Nanobody design against a polyhydroxyalkanoic acid system protein from Cellvibrionales

Target sequence: MSSISISKSHNMSNMQLQSLVEGLGRDLQLKYGGNYQIKDNLVTYTYSGIKAQISFDKLEVNIQASLGFMMTAFKGAIEEKINLYLEEKIS

Starting nanobody, numbered sequentially like the target: QVQLQESGGGLVQAGGSLRLSCAASGGTSSILVMGWFRQAPGKEREFVAASLVRFGLTYYADSVRGRFTISRDNAKNTVYLEMNSLKPEDTAVYYCAAQYEDSDKTLEAENFEFWGQGTQVTVSS

Every structure and effect described here is a computed prediction, and none has been confirmed by experiment.

1. Does changing leucine 52 to isoleucine, glutamate 101 to glutamine and leucine 107 to valine make the binder less effective? Result: Yes, it is predicted to be less effective. In the starting parent sequence, Leu52 (CDR2) and Leu107 (CDR3) flank target Phe74, while Glu101 (CDR3) hydrogen-bonds to target Tyr47. Beta-branched side chains may fit less well, but the candidate cannot be placed reliably.

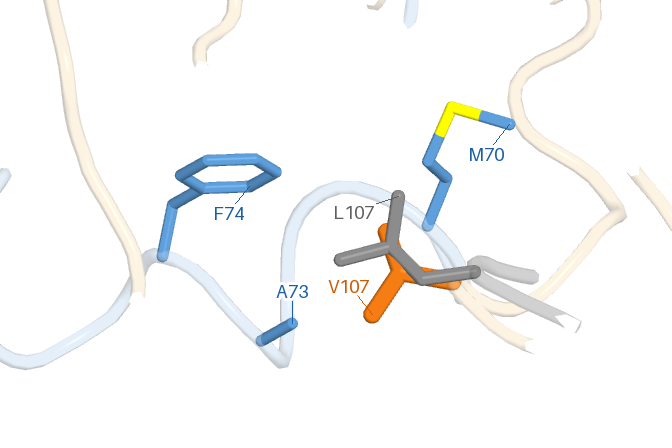
Leucine 107 to valine near target Met70, Ala73 and Phe74, with the old side chain gray, the new one orange and target residues blue. These views use one predicted model apiece and draw its polar contacts as dashes; the text counts only contacts that most of the models share.

2. What is the likely effect of arginine 54 to lysine, phenylalanine 55 to isoleucine and lysine 105 to leucine? Result: Likely a loss in binding. In the parent's CDR2, Arg54 hydrogen-bonds to target Tyr47 and the Tyr32 backbone, and Phe55 rests against both tyrosines and Ile50. Lys105 only brushes the target. Losing the ring may matter, though the new contacts are uncertain.

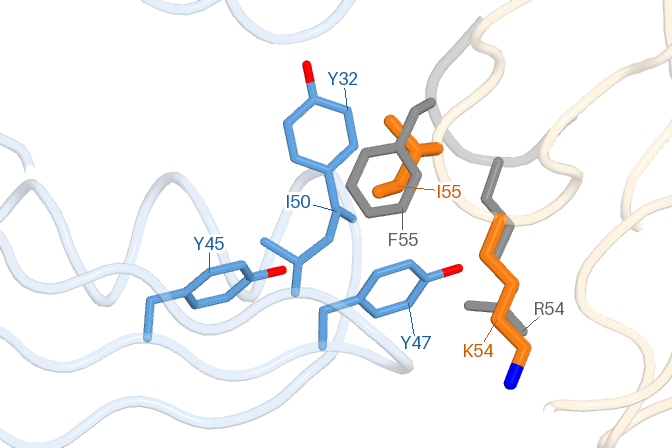
Phenylalanine 55 to isoleucine and arginine 54 to lysine beside target Tyr32, Tyr45, Tyr47 and Ile50.

3. Would phenylalanine 55 to tyrosine with glutamate 108 to aspartate strengthen the binder's grip? Result: No, the predicted grip weakens. No dependable binding arrangement emerges. Since Glu108 (CDR3) has no steady contact in the parent, suspicion falls on the hydroxyl added at 55, which may suit its largely nonpolar surroundings poorly.

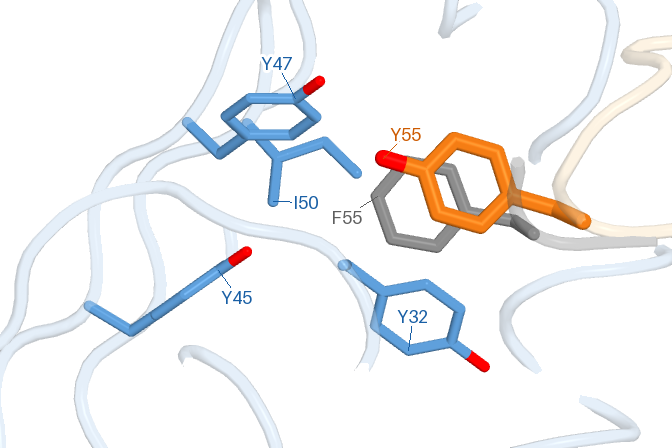
Phenylalanine 55 to tyrosine among target Tyr32, Tyr45, Tyr47 and Ile50.

4. Does the candidate with leucine 32 to lysine and lysine 105 to phenylalanine outperform the parent sequence? Result: No, it underperforms in predicted binding. Binder Leu32 (CDR1) lies against target Met70, and Lys105 (CDR3) grazes Phe69 and Met70. A charge at 32 may be unwelcome beside methionine, but the candidate's position is unresolved.

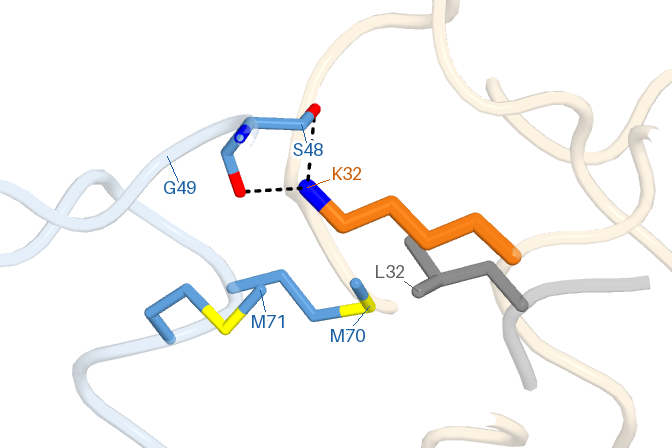
Leucine 32 to lysine near target Ser48, Gly49, Met70 and Met71.

5. Can valine 33 to alanine, leucine 57 to proline and aspartate 102 to serine be regarded as beneficial? Result: No, the set is predicted to be detrimental. Val33 (CDR1) touches target Met70, which Asp102 (CDR3) only skims, and Leu57 (CDR2) covers helical Ala77 and Ile78. The replacements could trim nonpolar contact or distort CDR2, though no trustworthy structure shows this.

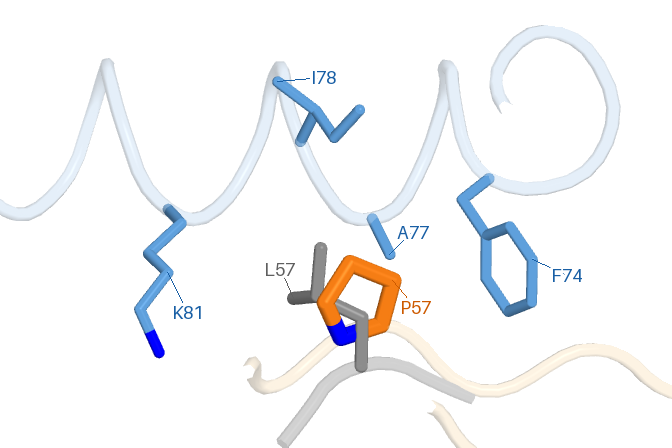
Leucine 57 to proline, laid onto the parent's pose, near target Phe74, Ala77, Ile78 and Lys81.

6. Does the candidate with leucine 57 to valine, glutamate 101 to glycine and aspartate 104 to glycine bind less well? Result: No, it is predicted to bind about as well. Valine keeps 57 nonpolar, and Asp104 only grazes target Phe69 in this parent. Glycine cannot make Glu101's side-chain bond to target Tyr47, so that bond may be dispensable. The candidate's placement is uncertain, and the parent stays.

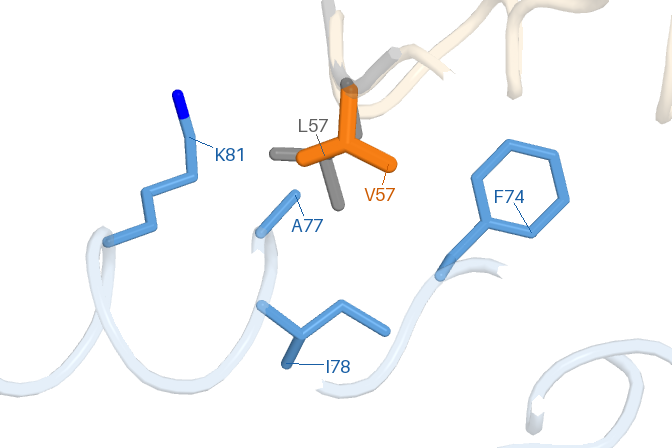
Leucine 57 to valine near target Phe74, Ala77, Ile78 and Lys81.

7. Does leucine 52 to glutamine render the binder less effective? Result: No, it is predicted to be more effective. Gln52 keeps leucine's contacts with target Met71 and Phe74, reaches Met70 and hydrogen-bonds to Ser48. Its length and amide tip apparently suit this border between nonpolar helix and polar loop. Binder Phe55 gains target Tyr45 and Ser48, although hydrogen bonds from binder Phe55, Glu101 and Ser103 disappear. This candidate becomes the parent sequence.

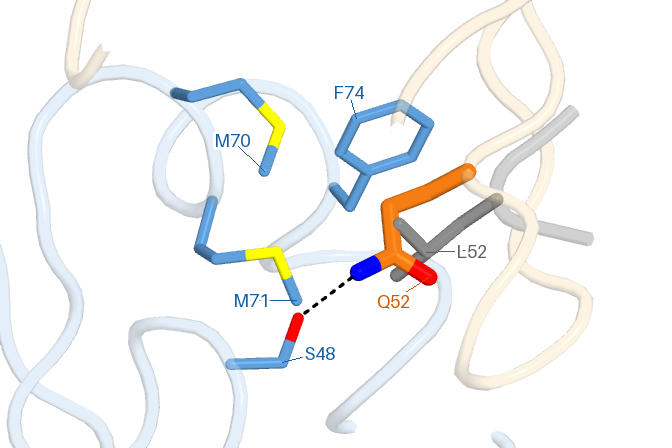
Leucine 52 to glutamine among target Ser48, Met70, Met71 and Phe74.

8. What is the likely effect of aspartate 104 to leucine? Result: Likely a large loss in binding. In the new parent, Asp104 (CDR3) sits against target Gly68 and Phe69 and hydrogen-bonds to the backbone of Phe69 and Met70. Leucine's side chain cannot make such bonds, a plausible cause, though its placement is unresolved. Glycine was tolerated in candidate 6, whose parent lacked these bonds.

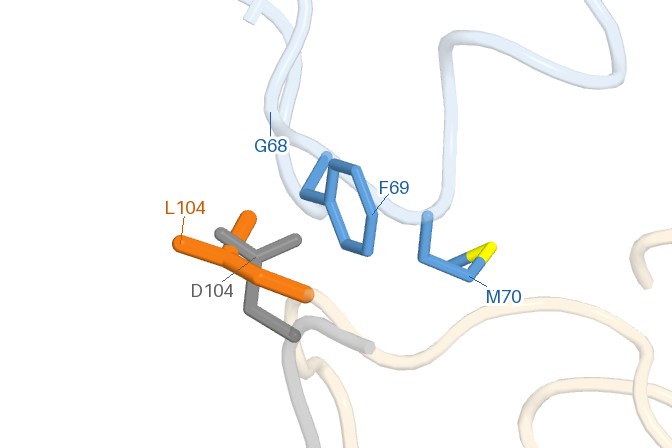
Aspartate 104 to leucine beside target Gly68, Phe69 and Met70.

9. Would threonine 58 to proline with tyrosine 100 to glycine strengthen the grip? Result: Yes, it strengthens predicted binding. Position 58 (CDR2) only grazes target Phe74 and Ala77 before and after, and 100 (CDR3) makes no steady contact. Binder Arg54 and Phe55 even lose target Ser48. Contacts do not explain the gain, though altered loop shape might. Both replacements are carried forward.

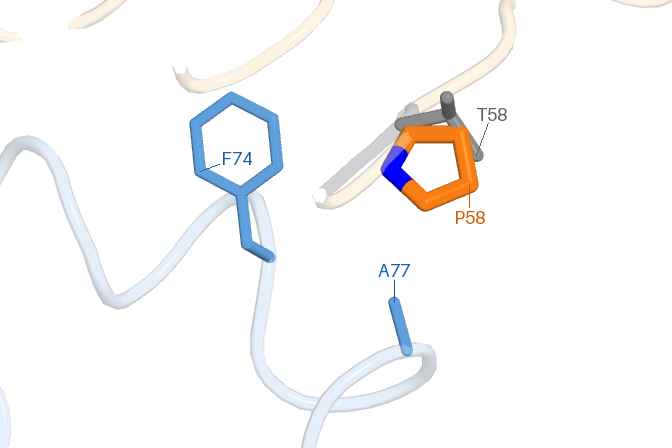
Threonine 58 to proline near target Phe74 and Ala77.

10. Does the candidate with leucine 32 to tyrosine, arginine 54 to serine, tyrosine 59 to leucine and glutamine 99 to alanine outperform the parent sequence? Result: Yes, it outperforms in predicted binding. Binder Leu32 has no steady contact in this parent, whereas tyrosine reaches target Met70 and hydrogen-bonds to the Ser48 backbone. Ser54 keeps arginine's contact with target Tyr47 and also bonds to Ser48. Position 59 (CDR2) stays on target Ala73 and Phe74, and 99 (CDR3) remains marginal. Anchoring the target's loop may help, but no replacement is isolated. All four are kept.

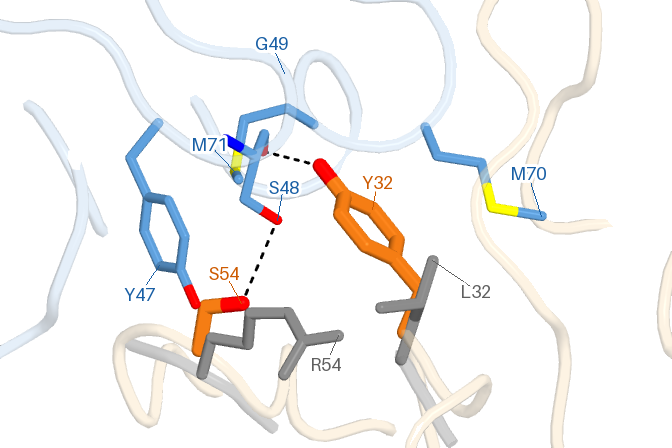
Arginine 54 to serine and leucine 32 to tyrosine near target Tyr47, Ser48, Gly49, Met70 and Met71.

11. Can phenylalanine 55 to leucine be regarded as beneficial? Result: No, it is predicted to be detrimental. Phe55 spans target Tyr32, Tyr45, Tyr47, Ser48, Ile50 and Met71, while leucine retains only Tyr32, Tyr47 and Met71. Binder Ser54 also switches its hydrogen bond from target Ser48 to Tyr47. The flat ring seems to fill this aromatic pocket better.

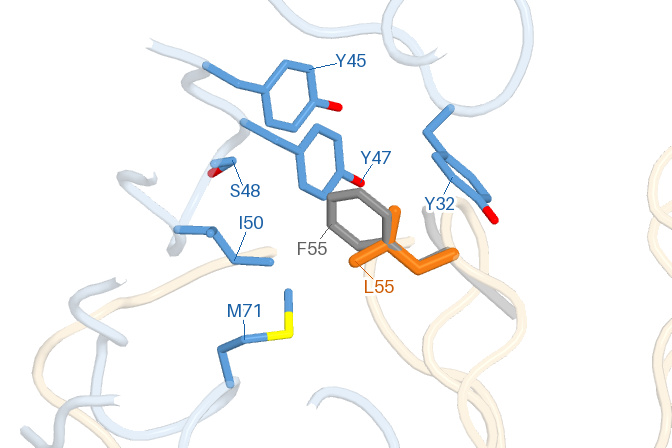
Phenylalanine 55 to leucine among target Tyr32, Tyr45, Tyr47, Ser48, Ile50 and Met71.

12. Does the candidate with valine 33 to phenylalanine, glutamate 101 to asparagine and lysine 105 to isoleucine bind less well? Result: Yes, it is predicted to bind much less well. Val33 now rests on target Phe74, Glu101 skims Ser48 and Gly49, and Lys105 shares a backbone hydrogen bond with Met70. A ring at 33 could crowd the interface, but no reliable structure identifies the cause.

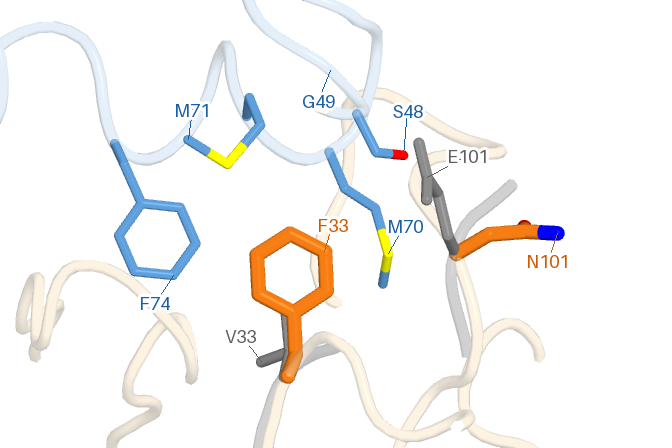
Valine 33 to phenylalanine and glutamate 101 to asparagine near target Ser48, Gly49, Met70, Met71 and Phe74.

13. Does phenylalanine 55 to leucine with glycine 100 to isoleucine render the binder less effective? Result: Yes, less effective in the prediction. Leu55 holds only target Tyr32 and Ile50 here, and Ile100 brushes Met70 just as glycine does. As in candidate 11, the emptier pocket probably accounts for the loss.

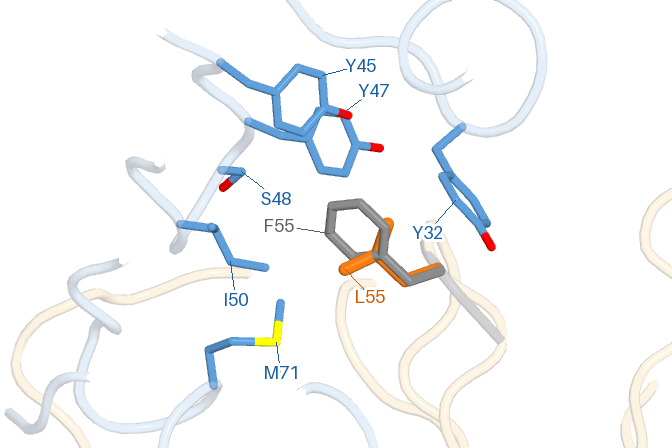
Phenylalanine 55 to leucine in this candidate, with target Tyr32, Tyr45, Tyr47, Ser48, Ile50 and Met71.

14. What is the likely effect of tyrosine 32 to isoleucine, alanine 50 to valine, serine 54 to alanine and glycine 100 to proline? Result: Likely a large loss in binding. Binder Tyr32 and Ser54 hydrogen-bond to target Ser48, and both lose their hydroxyls. Ala50 (CDR2) and Gly100 make only glancing contact. The candidate cannot be positioned reliably, so added bulk or loop strain may also contribute.

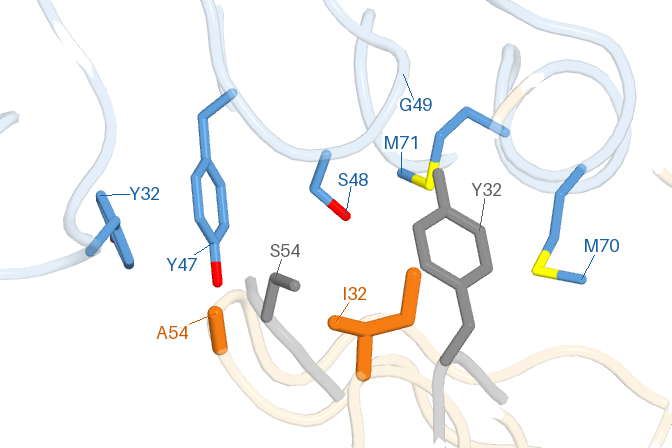
Tyrosine 32 to isoleucine and serine 54 to alanine near target Tyr32, Tyr47, Ser48, Gly49, Met70 and Met71.

15. Would proline 58 to serine with leucine 59 to tyrosine strengthen the grip? Result: No, the modelled grip weakens. Both positions keep their contacts along the target's Ala73 to Ala77 stretch, leaving the loss largely unexplained. Binder Ser54 again trades target Ser48 for Tyr47, perhaps because CDR2 shifts.

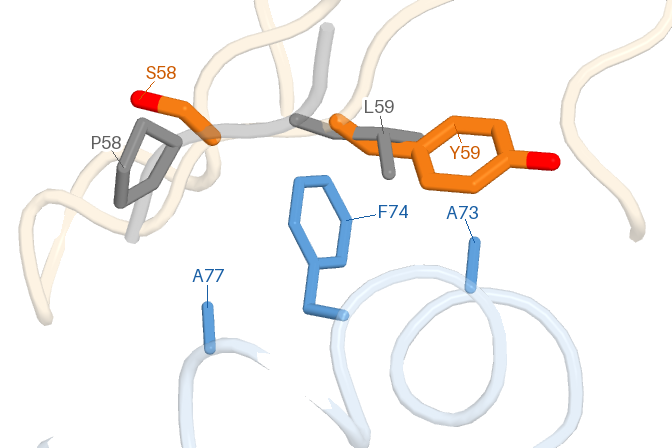
Leucine 59 to tyrosine and proline 58 to serine beside target Ala73, Phe74 and Ala77.

16. Does the candidate with tyrosine 32 to lysine, leucine 59 to methionine and leucine 107 to tryptophan outperform the parent sequence? Result: No, its predicted binding falls far short. Binder Tyr32 bridges target Ser48 and Met70, and both leucines lie on Ala73 and Phe74. Lysine may break that bridge and tryptophan may be too bulky, but the new contacts are unknown.

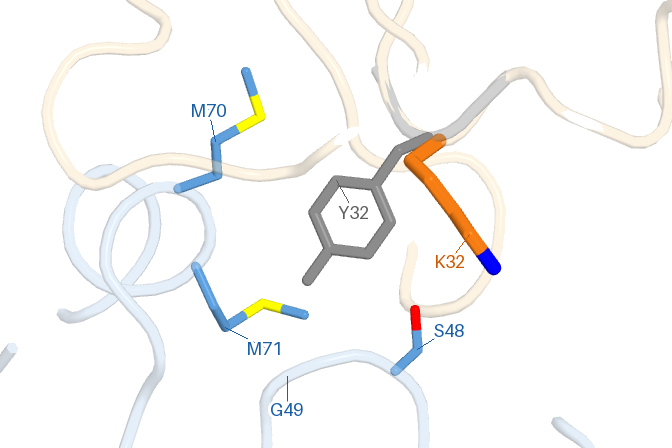
Tyrosine 32 to lysine, laid onto the parent's pose, near target Ser48, Gly49, Met70 and Met71.

17. Can aspartate 102 to glycine, serine 103 to aspartate and asparagine 111 to aspartate be regarded as beneficial? Result: Yes, the set is predicted to be beneficial. These CDR3 residues end up touching the target lightly or not at all, and 103 loses a backbone hydrogen bond to target Phe69. Binder Glu101 and Lys105, however, settle against target Met70, suggesting a better-seated loop. All three replacements join the parent sequence.

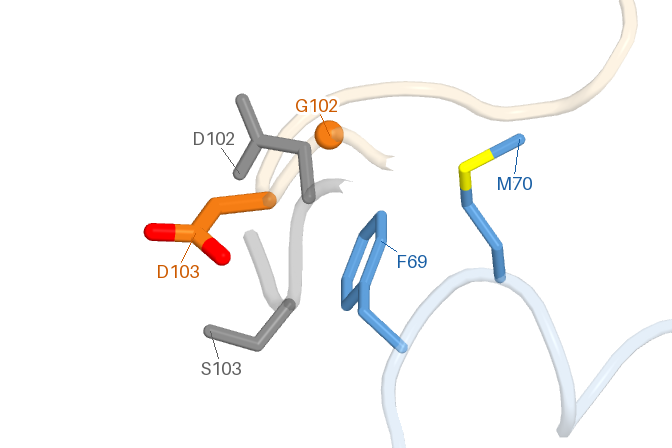
Aspartate 102 to glycine and serine 103 to aspartate near target Phe69 and Met70.

18. Does the candidate with alanine 50 to tyrosine, phenylalanine 55 to tryptophan and lysine 105 to isoleucine bind less well? Result: Yes, much less well in the prediction. Binder Ala50 just touches target Phe74, Phe55 occupies the aromatic pocket, and Lys105 lies on target Met70. Larger rings could overfill the interface, though no dependable structure confirms this.

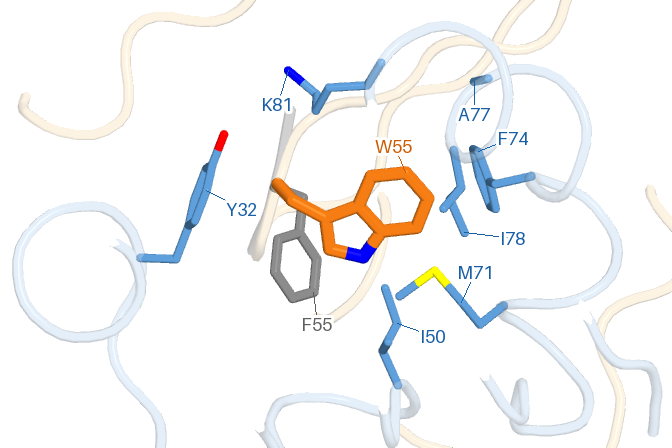
Phenylalanine 55 to tryptophan, laid onto the parent's pose, near target Tyr32, Ile50, Met71, Phe74, Ala77, Ile78 and Lys81.

Candidate 17 is the best design, adding its replacements to those of candidates 7, 9 and 10. Its interface is modelled with confidence, and its predicted binding is far better than the starting nanobody's.

Final sequence: QVQLQESGGGLVQAGGSLRLSCAASGGTSSIYVMGWFRQAPGKEREFVAASQVSFGLPLYADSVRGRFTISRDNAKNTVYLEMNSLKPEDTAVYYCAAAGEGDDKTLEAEDFEFWGQGTQVTVSS

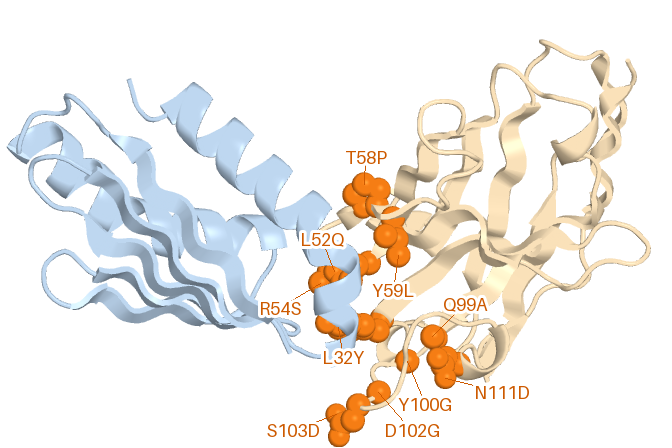
The final complex, with the target pale blue, the binder pale orange and side chains that differ from the start as orange spheres.

Against this target, the predictions favor phenylalanine at binder position 55, filling the pocket around target Tyr32, Tyr45, Tyr47 and Ile50. They favor modest nonpolar side chains on the helical face around target Phe74, supplied by binder Val33, Leu57, Pro58, Leu59 and Leu107. Binder Tyr32 and Ser54 offer hydroxyls to target Ser48, while glutamine is preferred over leucine at 52. CDR3 covers target Phe69 and Met70 through Glu101, Lys105 and Thr106, with aspartate retained at 104.

The clearest replacements to avoid are leucine at 55 or 104, each predicted to weaken binding on its own. Lysine at 32 and large rings at 33, 50 or 107 also look unfavorable, as do tyrosine and tryptophan at 55, but these appear only alongside other replacements.